Interviewer: The target is a PRD domain-containing protein from Paenibacillus: MLSKRIELMYASQQMDSQTYEQLPSLLEDIEQKLGVKLEDDNAGAFVTHLIKAIQRTKEGRAIVEDPTVIELTKEKRKLFDWGMDCLRPYTSDPQTIEGEVVYLVAYFEMILGEEFTC

The starting binder is a nanobody: QVQLVETGGGLVQPGGSLKLSCAASGSNFRFLIAGWYRQAPGKQRELVATMIGDLGLTSEDSVKGRFTISRDNAKNTVYLQMNSLKPEDTAVYYCNAPLVDDDGESYWGQGTQVTVSS

This is the structural model for those sequences.
Amino acid sequence: MLSKRIELMYASQQMDSQTYEQLPSLLEDIEQKLGVKLEDDNAGAFVTHLIKAIQRTKEGRAIVEDPTVIELTKEKRKLFDWGMDCLRPYTSDPQTIEGEVVYLVAYFEMILGEEFTC
Amino acid sequence: QVQLVETGGGLVQPGGSLKLSCAASGSNFRFLIAGWYRQAPGKQRELVATMIGDLGLTSEDSVKGRFTISRDNAKNTVYLQMNSLKPEDTAVYYCNAPLVDDDGESYWGQGTQVTVSS
């Protein structure tokens, strides 16, 4: 189901071939770090956002966020670092992606919250 | 169109409590990130609390332990519980949340007045 979502996004030109080829390994790494299997029902929105965040990052138009929100998000150091790892390969200036990482941390928290509330 | 509406403000005596609500109307909008800001007369708007996924964080030492941000996904609503209110908490309180599906555009409500006085 995630694979169908990914194929549709690639077919509709929402990611380039580099991102498409790298995405399976990236998602496996996230699964191992979170300890959660990613399926369409728990992570579909996350995967869509991640693909778009990668493309924005490659194009130099990463989302900008309130610096105070970014600093507060860094209190979740591990999750913040994992979000940085997702996007760092796609930029030469890591400070420009911290706004995007806030969104990734938000998705990680939502995914982990659903796992613990089961 | 997504609209954010703040409610729950009012006049309260020092030491009292209020619970502010921020509701998203008109769509399947789901809060991923939300912030409560306040602006007192003659001051700049400042972040009070933020929700990043299921994680609520407060930004000001003066409100830590007194203010709590939370969410109710079933009602598509974010809350700010304000306890032990002080006259210096008097301000217009605003809700802010980004649109998750696109370029990180955010929405602001029109604000709700909180007045703490004897």

Designer: Every structure and outcome here reflects how a computational model sees the interface, and none is a laboratory measurement.

Interviewer: With each chain numbered sequentially, the first trial changes the binder by I33P. What happens?

Designer: I33, in CDR1, rests against the target's V102, Y103 and A106. The variant comes out far behind the starting design in the prediction. Proline keeps Y103 and A106 but loses V102, and the binder's L32 and L55 also lose contacts, although its F31 gains target M110. Proline's short, rigid ring probably fills the site poorly and alters the loop.

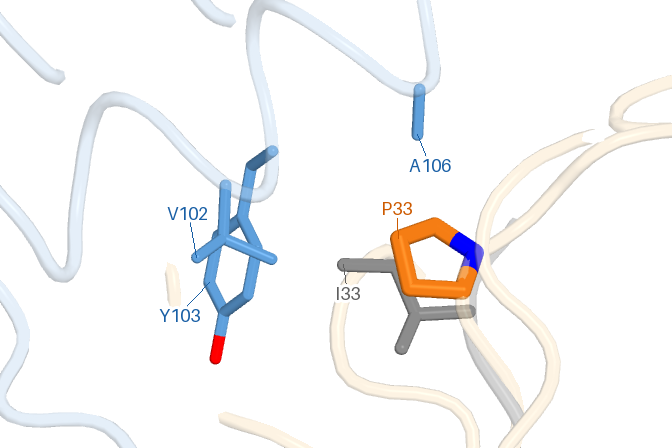
I33P is shown beside target V102, Y103 and A106, with the old side chain gray, the new one orange and the target's residues blue. Dashes in these pictures mark polar contacts in a single prediction; a bond that most other predictions lack is treated as absent in the text.

Interviewer: What about L32F, next door?

Designer: L32 lies against target A106 and Y107. Phenylalanine puts the design far behind in the prediction, with no reliable placement on the target. The ring may fit less easily than leucine, but there are no contacts to confirm that.

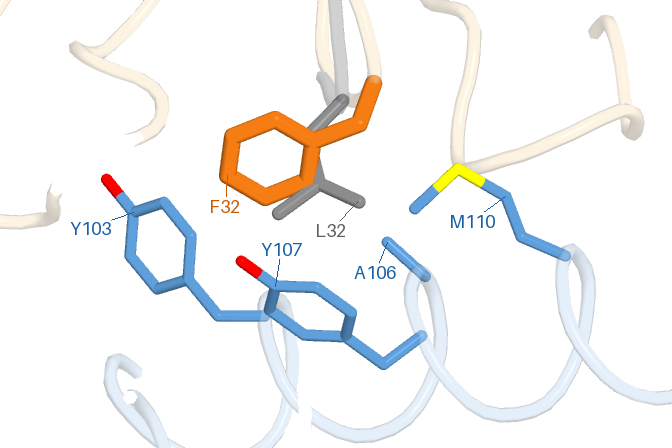
L32F is shown with target Y103, A106, Y107 and M110.

Interviewer: How does G53I+T58Y+S59M fare?

Designer: These CDR2 residues only graze the target: G53 at A106, E109 and M110, T58 at L72, and S59 at T68 and L72. The combination falls far behind in the prediction, and its binding position is uncertain. All three residues grow, so crowding is plausible, but none can be singled out.

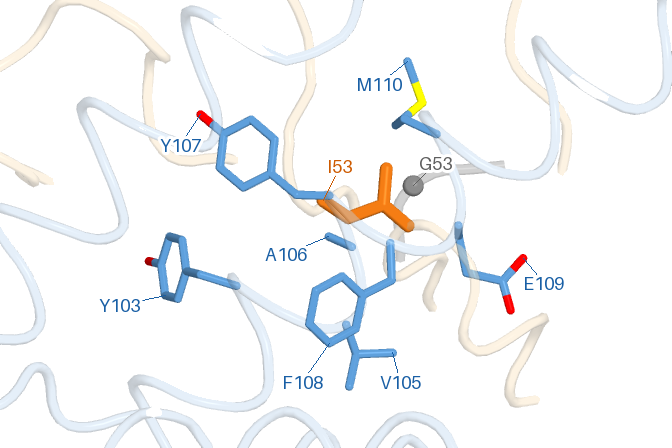
G53I is overlaid on the parent's pose near target A106, E109 and M110.

Interviewer: And L32W+L57Q+D102N?

Designer: L32 meets target A106 and Y107, L57 leans on target L72, and D102, in CDR3, skims target K52, R56 and I63. This trial comes out far behind, without a dependable predicted arrangement. Tryptophan's bulk or a polar glutamine facing L72 could be responsible, though the effects cannot be separated.

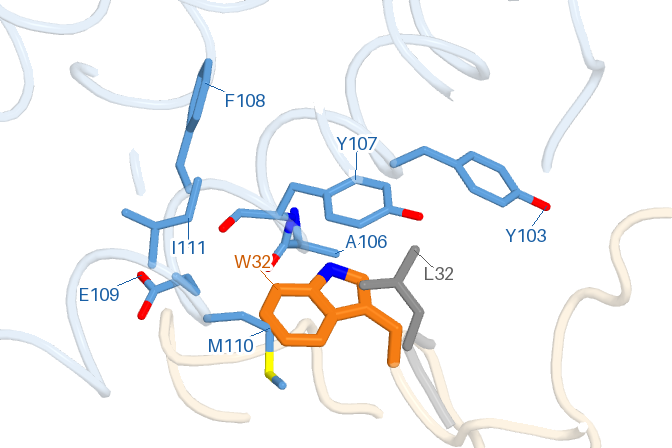
L32W is overlaid on the parent's pose near target Y103, A106, Y107 and M110.

Interviewer: What does T50I+G53D+D103S do?

Designer: T50 contacts target L72, G53 brushes target A106, E109 and M110, and D103 forms a salt bridge with target R61. The prediction places the variant far behind and leaves its docking unresolved. An acid near E109 or removal of the bridging charge might each contribute.

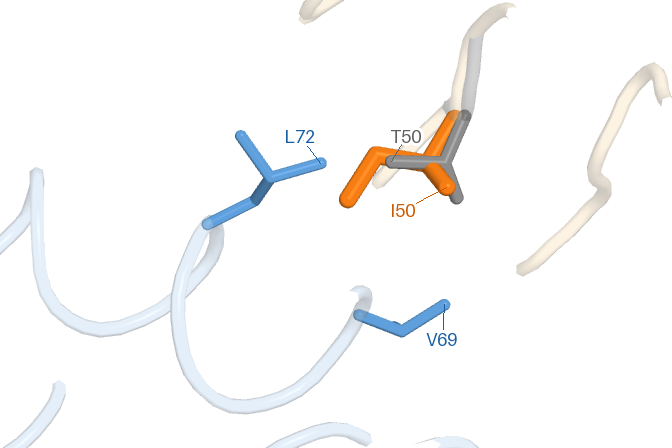
T50I is overlaid on the parent's pose beside target V69 and L72.

Interviewer: What about G53E alone?

Designer: G53 has only that light contact with target A106, E109 and M110. With glutamate, the design lands far behind in the prediction and has no trustworthy pose. Repulsion from E109 is possible, as is a need for glycine's small size or backbone freedom.

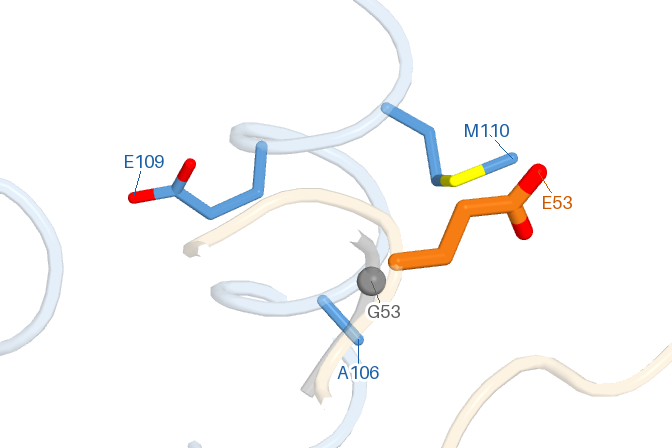
G53E is overlaid on the parent's pose beside target A106, E109 and M110.

Interviewer: How does L55S+L57M+D102G compare?

Designer: L55 lies against target K76 and E109, L57 against target L72, and D102 just reaches target K52, R56 and I63. This variant comes out ahead in the prediction and becomes the parent. S55 hydrogen-bonds to K76 and E109, M57 retains L72, and G102 makes no stable contact. The binder's D103 gains a salt bridge to target R56, while its I52 loses target V105. A hydroxyl plausibly suits two charged neighbors better than leucine does, but the credit belongs to the set.

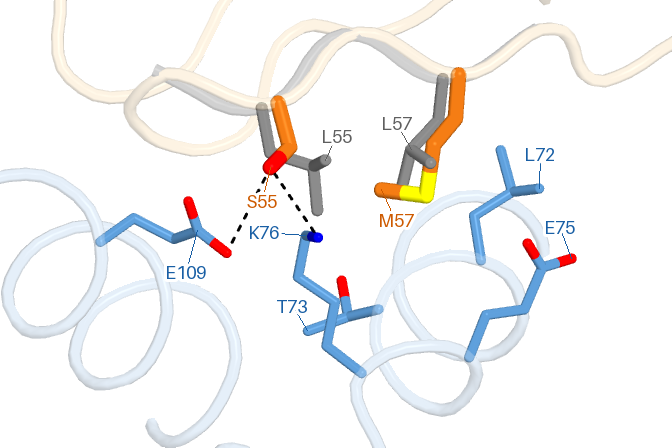
L55S+L57M is shown with target L72, K76 and E109.

Interviewer: On that parent, what does G53R do?

Designer: G53 still skims target A106, E109 and M110. Arginine comes out far behind in the prediction. It lies along E109 and M110, and the binder's L32 and V100 gain contacts, but its framework Y37 loses a hydrogen bond to target D66. Since either charge fares badly here, size or backbone shape seems the likelier problem.

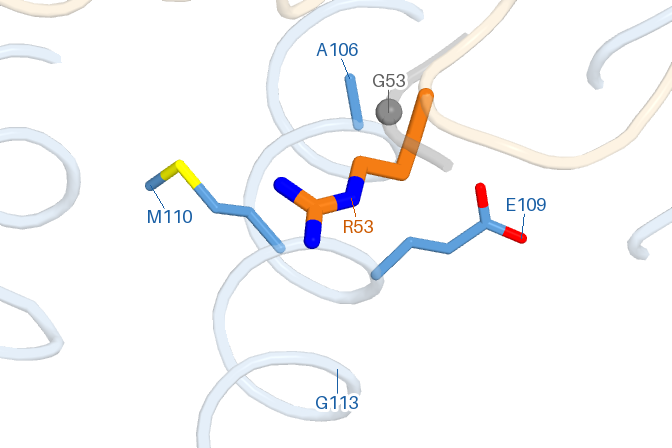
G53R is shown with target A106, E109, M110 and G113.

Interviewer: And D103E?

Designer: D103 sits against target R56 and forms a salt bridge with it. The change comes out level in the prediction, so the parent stays. Glutamate bridges to target K52 instead, while the backbone of binder G102 hydrogen-bonds to R56. This looks like an even trade within a positively charged patch.

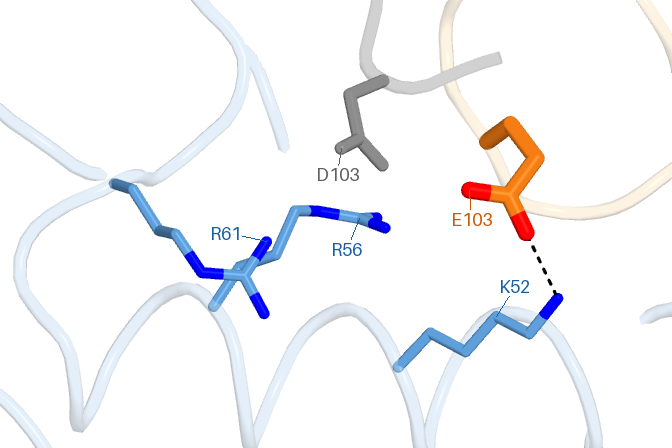
D103E is shown with target K52, R56 and R61.

Interviewer: What happens with G104P?

Designer: G104 makes glancing contact with target I63 and Y103. The prediction is about even with the parent, and the change is not kept. Proline nestles against target H49, I63 and Y103. Binder V100 gains target Y103 and Y107, and binder G102 gains a backbone hydrogen bond to target R56. These added contacts do not explain the unchanged result.

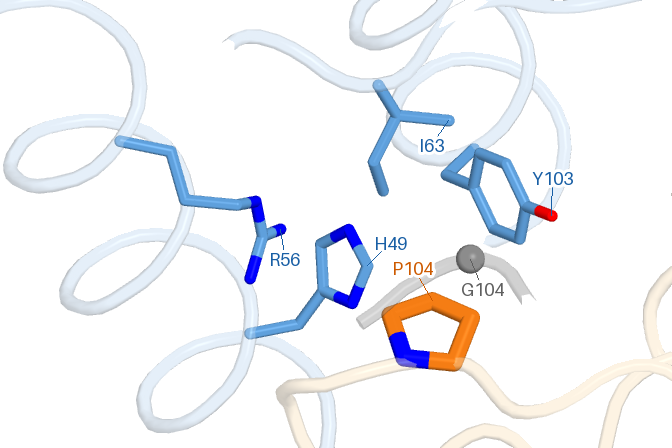
G104P is shown near target H49, R56, I63 and Y103, with the parent overlaid on the variant's pose.

Interviewer: How about T58I?

Designer: T58 scarcely reaches target L72. Variant and parent finish level in the prediction, and threonine stays. Isoleucine is just as peripheral, which probably makes the polarity difference unimportant.

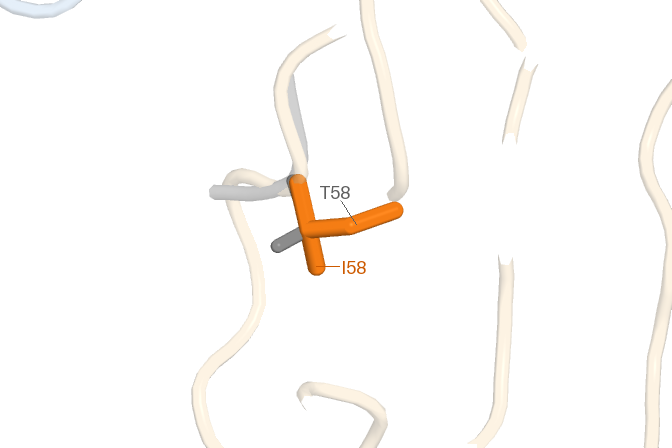
T58I is shown with no target residue close enough to draw.

Interviewer: What comes of L32K+S55Y+T58V?

Designer: L32 touches target A106 and Y107, S55 hydrogen-bonds to target K76 and E109, and T58 grazes target L72. Together the changes fall far behind in the prediction, with no convincing docked structure. Lysine may bring charge into a nonpolar site, and tyrosine may disrupt serine's bonds, but neither effect is isolated.

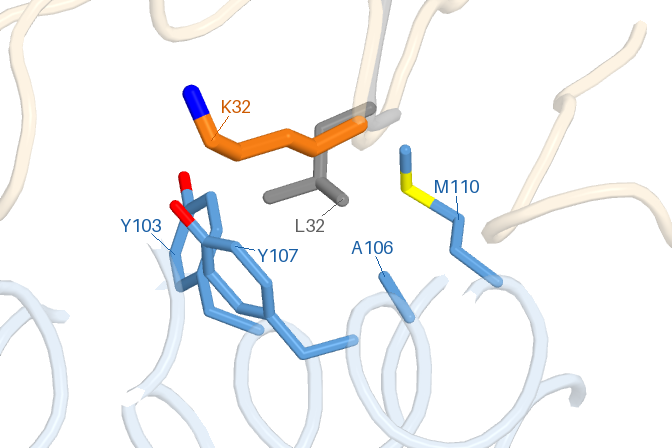
L32K is shown with target Y103, A106, Y107 and M110.

Interviewer: And S55Y+M57W+G104A?

Designer: S55 bonds to target K76 and E109, M57 rests on target L72, and G104 brushes target I63 and Y103. In the prediction, this trial comes out far behind. Y55 contacts target L72 and K76 and hydrogen-bonds to E75, W57 covers target T68 and L72, and A104 meets I63. However, serine's bonds disappear, binder I52 loses target T73, and binder D103 loses its bridge to target R56. The extra packing apparently does not make up for those losses.

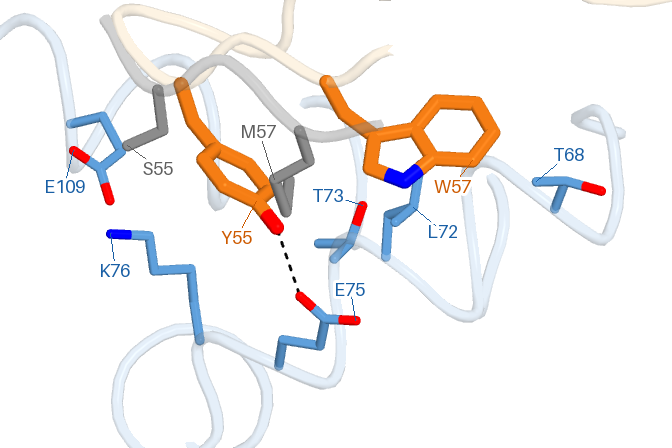
S55Y+M57W is shown with target T68, L72, E75, K76 and E109.

Interviewer: What does L32Y do by itself?

Designer: L32 sits on target A106 and Y107. Tyrosine comes out behind in the prediction. It keeps Y107 and reaches target M110 but gives up A106. Taken with L32F, this suggests that aromatic rings fit beside that alanine less well than leucine does.

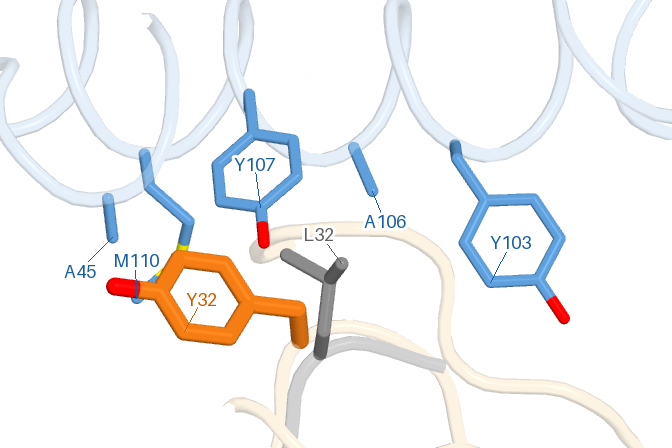
L32Y is shown with target Y103, A106, Y107 and M110.

Interviewer: How does I52F+D103K+G104E fare?

Designer: I52 contacts target T73 and A106, D103 pairs with target R56, and G104 skims target I63 and Y103. The variant ends up far behind in the prediction. The binder shifts, with F52 touching target V69, T73 and A106, while K103 and E104 make no lasting contact. Reversing the charge that faces R56 could be costly, and the larger ring might displace the binder.

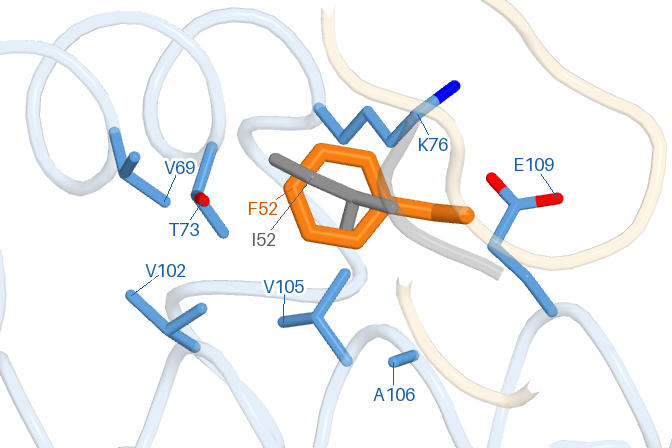
I52F is shown with target V69, T73, V105 and A106.

Interviewer: What about D54N?

Designer: D54, in CDR2, lightly contacts target E109, M110 and G113. Asparagine comes out ahead in the prediction and is carried into the parent. It hydrogen-bonds to the backbone of E109. The amide probably helps by offering a hydrogen-bond donor and removing a negative charge beside glutamate, with little change in size.

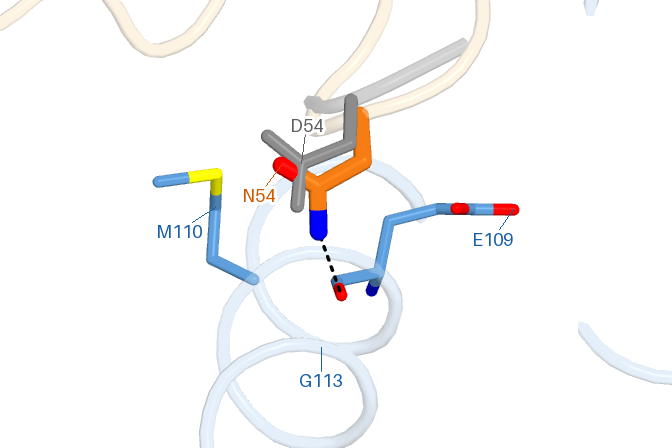
D54N is shown with target E109, M110 and G113.

Interviewer: And P98A?

Designer: P98, in CDR3, leans against target Y103. The prediction puts alanine ahead, so it joins the parent. A98 keeps that contact, and binder L32 now reaches Y103 too. Binder V100 meets target M110, which binder R71 leaves, and the backbone of binder D101 hydrogen-bonds to target Y107. Releasing proline's constraint may let CDR3 settle more closely.

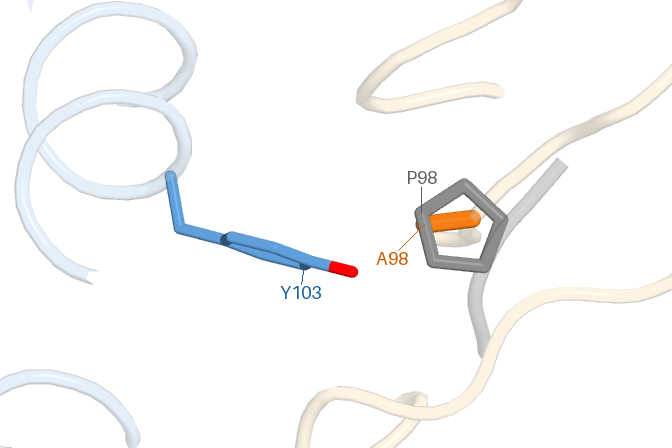
P98A is shown with target Y103.

Interviewer: What happens with R30L+L32M+S55N?

Designer: R30, in CDR1, forms a salt bridge with target E114, hydrogen-bonds to the backbone of E115 and lies against F116. L32 contacts target Y103, A106 and Y107, and S55 bonds to target K76 and E109. The combination comes out behind in the prediction. L30 touches target M110 and F116, M32 keeps leucine's partners, and N55 merely rests against K76. Binder R71 gains a bridge to E115 and binder V100 reaches F116, but the binder's I33, D101 and D103 lose their links to target A106, Y107 and K52, respectively. The net loss of polar interactions may explain the result, though no single change can be blamed.

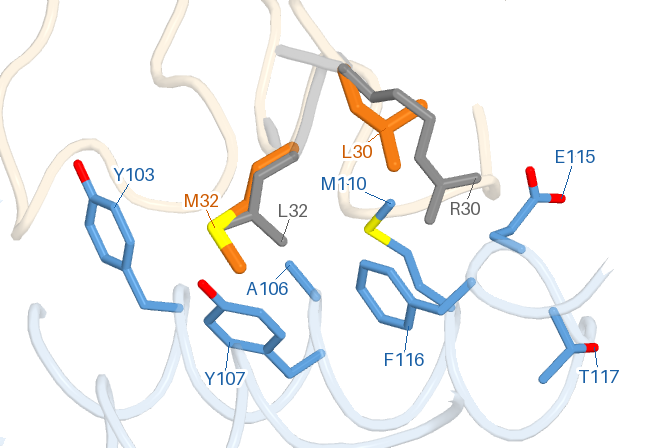
R30L+L32M is shown with target Y103, A106, Y107, M110, E115 and F116.

Interviewer: Which design is best overall?

Designer: The one carrying D54N+L55S+L57M+P98A+D102G comes out far ahead of the start, with a confidently predicted interface. Its sequence is: QVQLVETGGGLVQPGGSLKLSCAASGSNFRFLIAGWYRQAPGKQRELVATMIGNSGMTSEDSVKGRFTISRDNAKNTVYLQMNSLKPEDTAVYYCNAALVDGDGESYWGQGTQVTVSS

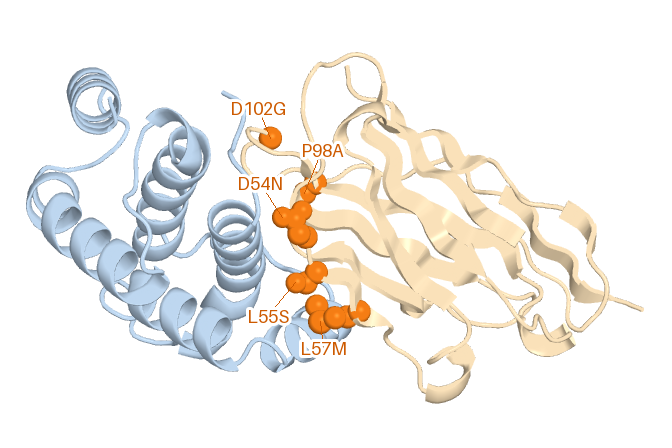
The final complex is shown with the target pale blue, the binder pale orange and the side chains that differ from the start as orange spheres.

Interviewer: What does this target want from a binder?

Designer: The predictions favor modestly sized, mostly nonpolar side chains against its helices. The binder's L32, I33 and A98 cover the patch formed by target V102, Y103, A106 and Y107, with binder V100 on target M110. Binder L47, T50 and M57 cover target T68, V69 and L72, and binder I52 spans target T73 and A106.

Around that core, they favor matched polar groups: a neutral amide at binder position 54 and, as part of a combined change, serine at 55 between target K76 and E109. Either acid serves at binder position 103, facing target K52 and R56. The best design also keeps R30 paired with target E114 and Y37 bonded to target D66.

For loop shape, the predictions favor glycine at binder position 53 and alanine over proline at 98. They disfavor proline at 33, aromatic rings at 32, and combinations that add bulk to CDR2 while sacrificing hydrogen bonds or salt bridges. Light contact does not make a position free to change: 58 tolerates isoleucine, yet every variant that replaces the binder's G53 comes out far behind.